Designing an antibody Fv against a YlxP-like protein

The starting design is an antibody Fv, a pair of heavy-chain and light-chain variable domains, modelled against a YlxP-like protein from Bacillota. All structures here are computed, and every outcome is a prediction from the modelled interface rather than a measurement.

Target sequence: MIVLGMKVSFLIYHSYSLKDKRSVIKSIIKKTQNKFNVSISEVEAYDTINQGVLGIAVVSNNRIVCQQTLDQVIQEIEDNGEVEIHSIEREEL

Starting design: VH: QVQLVQSGAEVKKPGASVKVSCKASGYTFAYYSYHWVRQAPGQGLEWMGYIFPKLRKIKYNEKFKGKATMTSDTSASTAYMELSSLRSDDTAVYYCARMSFTTPFMAYWGQGTTVTVSS VL: DIVMTQSPSTLSASVGDRVTITCKASQSVLLFSAWYQQKPGKAPKLLISDAKKLQSGVPSRFSGSGSGTEFTLTISSLQPDDFATYFCQQAFAYPRTFGQGTKLEIK

Structure prediction before any mutation:
Amino acid sequence: MIVLGMKVSFLIYHSYSLKDKRSVIKSIIKKTQNKFNVSISEVEAYDTINQGVLGIAVVSNNRIVCQQTLDQVIQEIEDNGEVEIHSIEREEL
Amino acid sequence: QVQLVQSGAEVKKPGASVKVSCKASGYTFAYYSYHWVRQAPGQGLEWMGYIFPKLRKIKYNEKFKGKATMTSDTSASTAYMELSSLRSDDTAVYYCARMSFTTPFMAYWGQGTTVTVSS
Amino acid sequence: DIVMTQSPSTLSASVGDRVTITCKASQSVLLFSAWYQQKPGKAPKLLISDAKKLQSGVPSRFSGSGSGTEFTLTISSLQPDDFATYFCQQAFAYPRTFGQGTKLEIK
């Protein structure tokens, strides 16, 4: 059993309140869950309106499949027009 | 611990080029954006652009397009910036910098590379 | 380009003084601002991010405030180690831009 995780840190450019931020975060989470079989949640920076940190985890019997899935999630987040990724932390669980 | 170690000082003649390196250690190189900032003698700081190796993304300050070329080598954990067609007003200290995970501002800096252009 | 204008350009003060440095942006940058400290021959050091978020290892006598177009850095009781040049920076738009700097000198 292979479990890989990551955290992705990004700027949120059009966020004027925590309500605006939560809307962006929920949209990214929902879109990611609809496309990929992963666990995803906000894990840090809860009180910062201009930044988000998402934690993502994937399980498979194949490490390459886990790595490819996480890479696709990274690209899904980067393709969102409201955010810009600046840092990624990869974890093996 | 996070470290950025830059190449040594360079003295160049006008019209030459120089390639400054920024070697990263203590973390996975490709997963961060690497920013270049210049500081002319006695002057403030100017943002030149960034490269994000994992995303294959480069963004230049328009002022330095055609002057600066940013590249990276993931196998060497090193970011590079090449300055071409050097002029005397390219004399400056050139810094590489990285954001921390939790802030979109430059928390980690290289020691700087002094480039002197003189005839 | 968003112009970040600091005032004053030079500030003379004594140990124990409360000092304030102001940065004005040519347009709103929301909370996308930071403050850096730079000593001669050294790289800048990030003090404050996101207008008011104190960085790890930065003394609590440093604080940041403001939003939109006007930001302040305050040092509540100046120490000998605090004599340096200070820069503000915005990350709202590209290119990222810095203020011209404020040199804090011993009176």

Residues are numbered sequentially along each chain, not by an antibody scheme. The heavy chain lies along the target strand running from E84 to R90. In CDR-H1, Y31 and S33 form backbone-to-backbone hydrogen bonds with target I88 and H86. In CDR-H2, F52 rests on the same strand, while K54 and K57 form salt bridges with D71 and E78 of a target helix. CDR-H3 spreads F101 across several target strands. The light chain mostly meets the target's loops and also reaches target L11 and E84.

Variant 1. Heavy-chain K54R+M99E changes the lysine paired with target D71 and the CDR-H3 methionine resting against target H86. The result is a predicted loss, so the starting design stays. The arginine keeps the salt bridge and, like the lysine, sits near the positive charge of target R90. The glutamate adds a hydrogen bond to H86, and heavy-chain L55 loses contact with target E78. Partly burying a new charge may be costly, but this variant cannot separate the two edits.

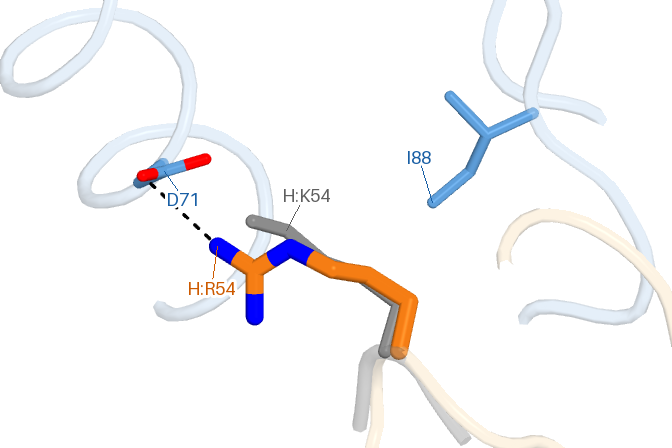
Heavy-chain K54R is shown with the old side chain in gray, the new one in orange, and target D71 and I88 in blue. Each close-up shows one of several predicted models, with close polar atoms joined by dashes; the description keeps to bonds found in a majority of the models.

Variant 2. Heavy-chain Y31F removes the hydroxyl from a tyrosine that lies against target I88 and R90 and hydrogen-bonds to R90. By the model, this variant is more likely to bind, and it becomes the best design so far. Phenylalanine keeps the packing and the backbone bond to I88, giving up only the bond to R90. The ring seems to be the useful part, and the hydroxyl may not repay the cost of shedding its water.

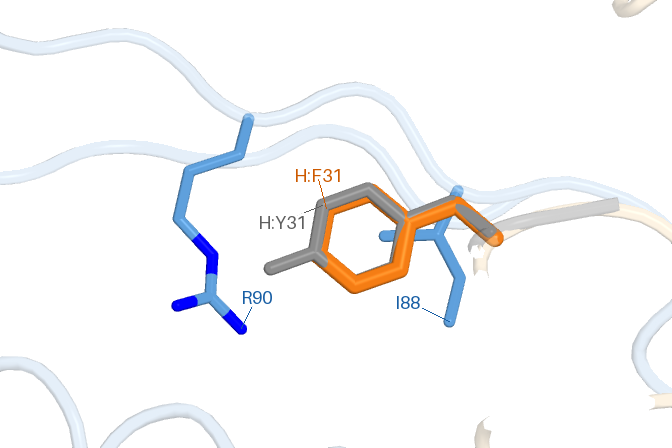
Heavy-chain Y31F is shown beside target I88 and R90.

Variant 3. Light-chain D50R reverses the charge of a CDR-L2 aspartate that hydrogen-bonds to target N50. A large predicted loss follows, and the aspartate stays. The arginine lies against target T48 and no longer makes that bond. A short hydrogen-bond acceptor probably suits this polar loop better than a long, positive side chain does.

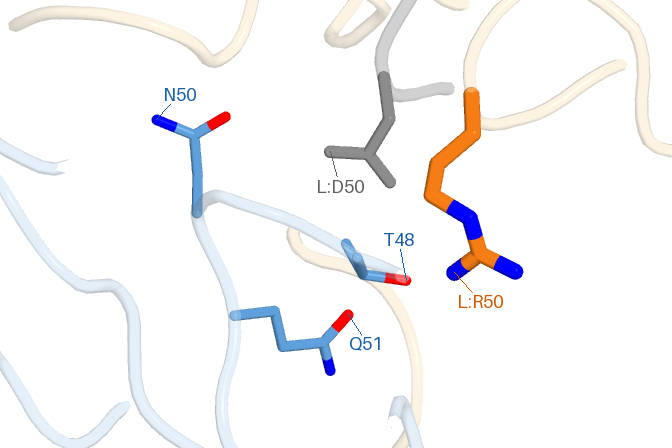
Light-chain D50R appears with target T48, N50 and Q51.

Variant 4. Heavy-chain F52L + light-chain F32N replaces two rings, the first touching target I85, H86 and I88, and the second, in CDR-L1, touching target L11 and N50. The model makes this variant far less likely to bind, and neither edit is kept. Leucine still reaches I85 and H86 but misses I88, while asparagine trades the ring's packing for a hydrogen bond to N50. Light-chain L30 also shifts from target Y16 to I49. Reduced hydrophobic contact is a plausible cause, though either site could be responsible.

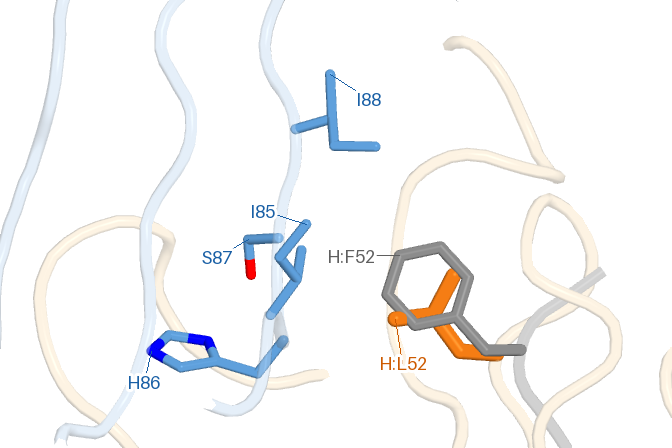
Heavy-chain F52L is drawn with target I85, H86, S87 and I88.

Variant 5. Heavy-chain T103V swaps a hydroxyl for a methyl group on a CDR-H3 residue that only grazes target Q51 and H86. The prediction is essentially unchanged, so threonine stays. Valine makes the same marginal contacts, and light-chain R96 regains a salt bridge with target E84 that the starting design had. The position is probably too peripheral for such a small edit to matter.

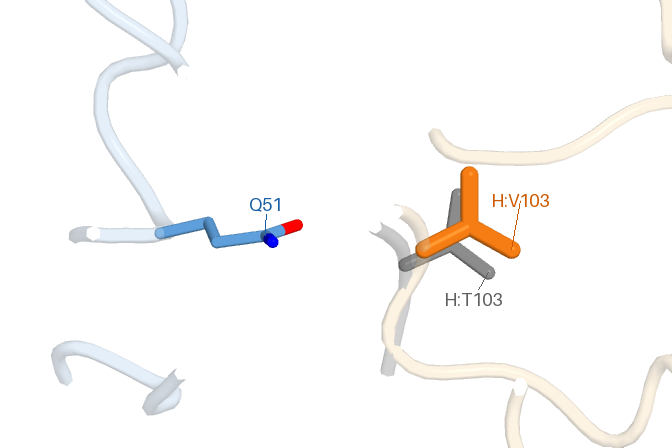
Heavy-chain T103V is shown near target Q51.

Variant 6. Heavy-chain Y32K+F52N changes a CDR-H1 tyrosine resting on target S87 and the ring covering target I85, H86 and I88. The pair brings a large predicted loss and is dropped. Lysine keeps the S87 contact and adds hydrogen bonds to S87 and the I88 backbone, but asparagine hardly reaches even I85. The new polar bonds apparently cannot replace the lost packing. This result and variant 4 both suggest that heavy-chain F52 matters, although neither isolates it.

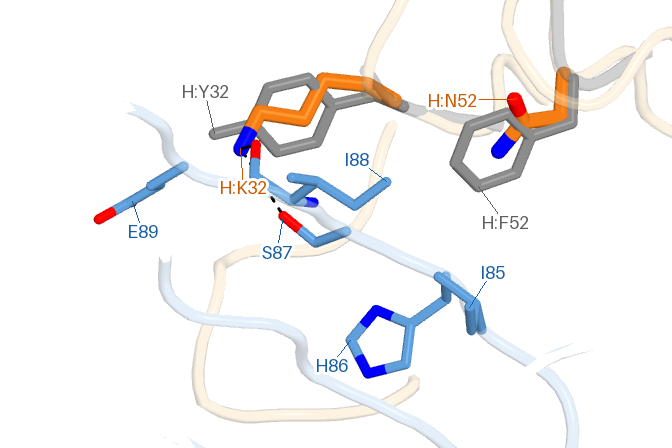
Heavy-chain Y32K+F52N is shown along target residues I85 to E89.

Variant 7. Heavy-chain F101R replaces the ring that spans target K7, V8, S9, V53, S87, I88 and E89. This variant is less likely to bind, by the model, and is set aside. Arginine keeps the backbone hydrogen bond to S9 and forms salt bridges with target E44 and E89. However, its packing shrinks to K7 and E89, and its charge sits close to that of K7. Broad coverage of the sheet seems to be worth more than the salt bridges.

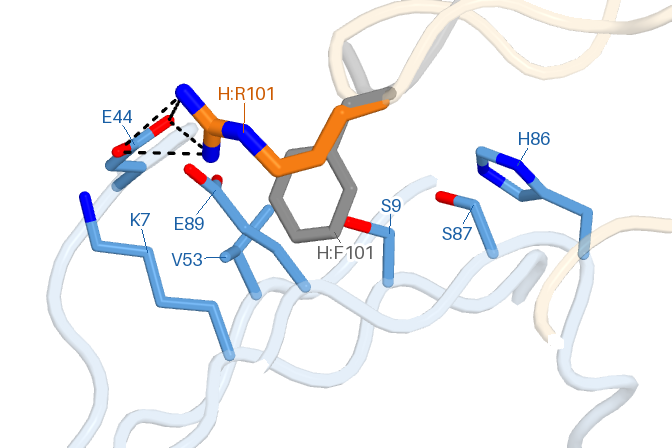
Heavy-chain F101R appears among target K7, S9, E44, V53 and E89.

Variant 8. Heavy-chain F101T puts a small polar residue in place of the same sheet-covering ring. The outcome is a predicted loss, so phenylalanine remains. Threonine keeps the backbone bond to target S9 and hydrogen-bonds to target E89, which is now its only packing partner. Since a neutral replacement also loses ground, missing coverage explains the two results better than charge repulsion alone.

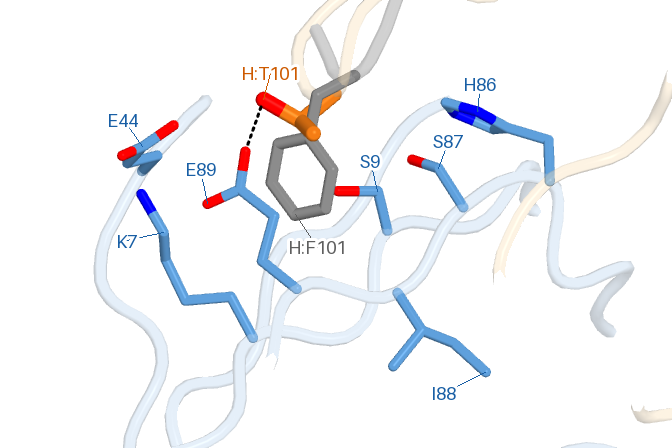
Heavy-chain F101T is drawn with target K7, S9, S87, I88 and E89.

Variant 9. Heavy-chain M99E, this time alone, replaces the methionine against target H86. By the model, the design becomes far less likely to bind, and the edit is discarded. Glutamate still touches H86 and hydrogen-bonds to it, and contacts appear elsewhere, including a salt bridge from heavy-chain K57 to target E84. The contacts therefore do not explain the loss. One possibility is that taking a carboxylate out of water costs more than these interactions return.

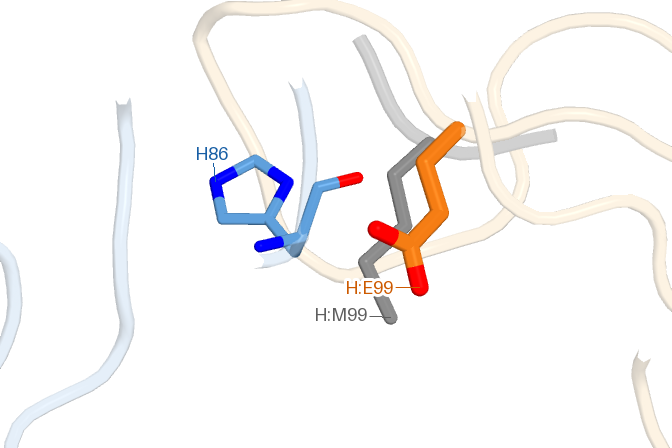
Heavy-chain M99E is shown next to target H86.

Variant 10. Heavy-chain F31W enlarges the ring lying on target I88 and R90. It gives a predicted loss, leaving the best design so far unchanged. Tryptophan keeps both contacts and the backbone bond to I88, while heavy-chain Y32 gains a hydrogen bond to target E89. No lost contact accounts for the result, but the larger ring may fit less comfortably.

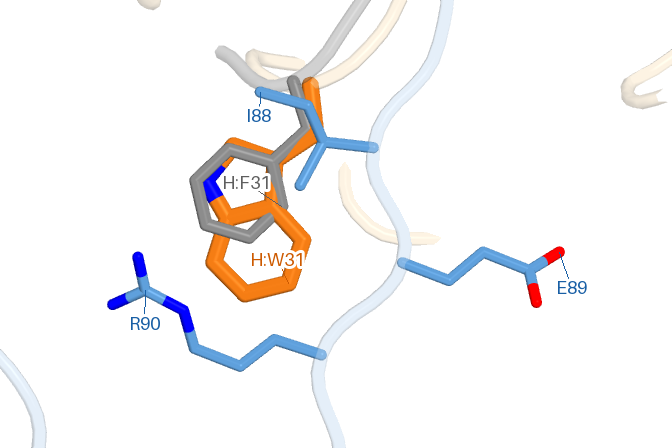
Heavy-chain F31W appears with target I88, E89 and R90.

Variant 11. Light-chain F32M+Y94R changes the ring on target L11 and N50, along with a CDR-L3 tyrosine that touches and hydrogen-bonds to target E84. Together they yield a predicted gain, and both are carried forward. Methionine keeps N50 but loses L11. Arginine forms a salt bridge with E84 and lies against target Y13, hydrogen-bonding to it as well. Heavy-chain P104 and light-chain D50 also pick up target Q51. Pairing a positive charge with E84 is a plausible source of the gain, but neither edit can be credited alone.

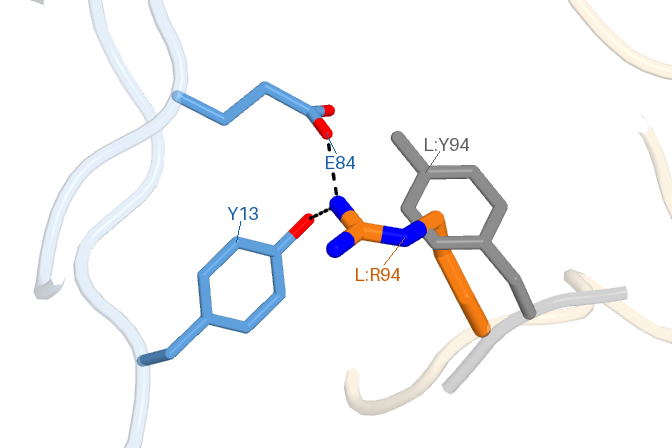
Light-chain Y94R is shown with target Y13 and E84.

Variant 12. Heavy-chain M99P puts proline in place of the methionine touching target H86. The model rates this variant more likely to bind, making it the best design so far. Proline keeps the H86 contact, heavy-chain P104 joins it there, and the backbone of heavy-chain S100 hydrogen-bonds to target S87. Farther away, heavy-chain L55 gains target I74, while light-chain R94 loses its hydrogen bond to target Y13. Proline is nonpolar and restricts the backbone, so it may hold CDR-H3 in a shape that suits the strand.

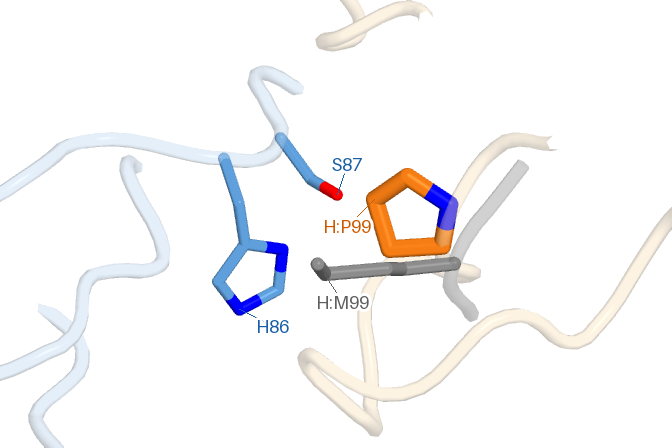
Heavy-chain M99P is drawn beside target H86 and S87.

Variant 13. Light-chain R96G removes a CDR-L3 side chain that by now only brushes target L11 and E84. There is no clear predicted gain or loss, and arginine is retained. Glycine makes no lasting contact with the target, and light-chain R94 comes away from target Y13. With R94 already pairing with target E84, a second arginine may add little.

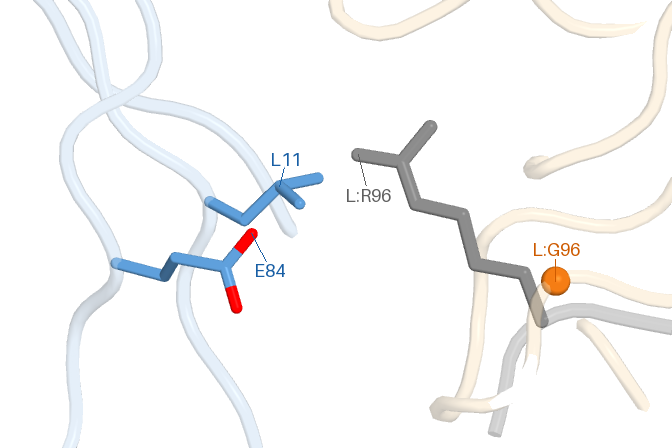
Light-chain R96G appears near target L11 and E84.

Variant 14. Heavy-chain F31Y returns the hydroxyl to the ring on target I88 and R90. By the model, the design is about as likely to bind as before, so phenylalanine stays. Tyrosine makes the same contacts, without the hydrogen bond to R90 that it had at the start. The advantage of phenylalanine in variant 2 thus seems to depend on the rest of the design.

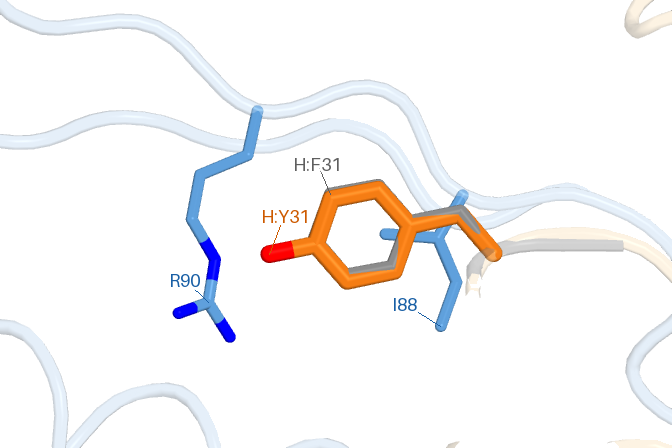
Heavy-chain F31Y is shown against target I88 and R90.

Variant 15. Heavy-chain P99S exchanges the proline on target H86 for a small polar residue. This is a predicted loss, and proline is kept. Serine hydrogen-bonds to target S87 and the H86 backbone but gives up the packing. Heavy-chain L55 also leaves target I74, and light-chain F92 leaves target N50. As with glutamate, new hydrogen bonds here bring no net benefit, which suggests that nonpolar contact, and perhaps loop stiffness, matters more.

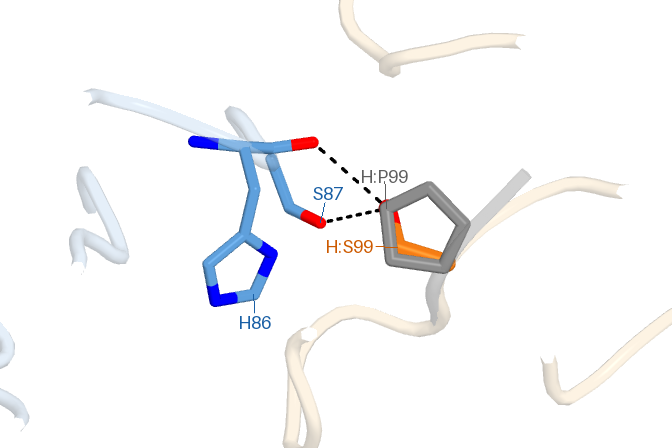
Heavy-chain P99S is drawn with target H86 and S87.

Variant 16. Heavy-chain S33Y places a large ring on the residue whose backbone pairs with that of target H86. The predicted loss is large, and serine stays. Tyrosine touches target E78, I85 and H86 and hydrogen-bonds to E78, but both CDR-H1 backbone bonds to the strand disappear. Heavy-chain Y32 also loses target S87, and heavy-chain Y50 loses its bond to target E84. The ring probably pushes CDR-H1 off the strand, and new backbone bonds from CDR-H3 and CDR-L3 do not appear to compensate.

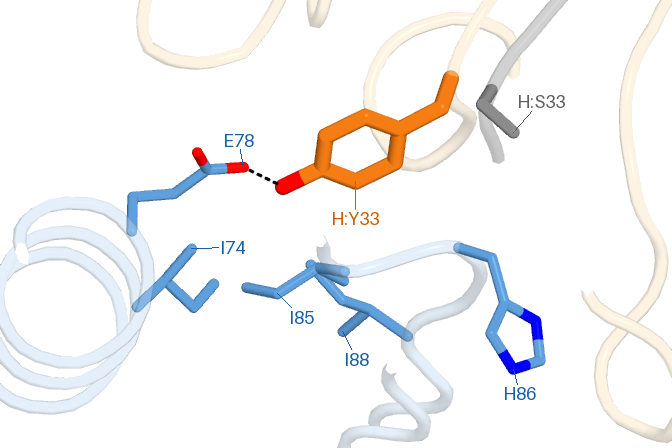
Heavy-chain S33Y appears among target I74, E78, I85, H86 and I88.

The best design overall is variant 12, which carries heavy-chain Y31F+M99P and light-chain F32M+Y94R. By the model, it is far more likely to bind than the starting design, and its interface is predicted with confidence.

Final design: VH: QVQLVQSGAEVKKPGASVKVSCKASGYTFAFYSYHWVRQAPGQGLEWMGYIFPKLRKIKYNEKFKGKATMTSDTSASTAYMELSSLRSDDTAVYYCARPSFTTPFMAYWGQGTTVTVSS VL: DIVMTQSPSTLSASVGDRVTITCKASQSVLLMSAWYQQKPGKAPKLLISDAKKLQSGVPSRFSGSGSGTEFTLTISSLQPDDFATYFCQQAFARPRTFGQGTKLEIK

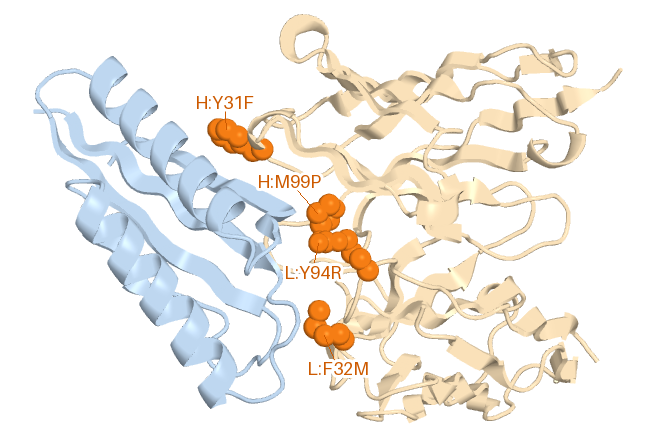
The whole final complex is shown with the target in pale blue, the binder in pale orange, and the side chains that differ from the start as orange spheres.

The predictions favor a binder that pairs its backbone with target H86 and I88 and surrounds that strand with nonpolar side chains. On the heavy chain, this means phenylalanine or tyrosine at 31, a small residue such as serine at 33, proline at 99 and phenylalanine across the sheet at 101. Phenylalanine at 52 probably belongs in this group too.

Around that core, the favored design uses complementary charges and polar groups. Heavy-chain K54 and K57 meet target D71 and E78, and light-chain D50 hydrogen-bonds to target Q51. Light-chain R94 pairs with target E84, though its benefit is seen only together with light-chain M32. Heavy-chain 103 and light-chain 96 tolerate the edits tried.

The predictions disfavor tryptophan at heavy-chain 31, a bulky ring at heavy-chain 33, polar or charged replacements at heavy-chain 99 and 101, and arginine at light-chain 50. On this target, they advise against giving up broad packing or backbone pairing for an extra hydrogen bond or salt bridge.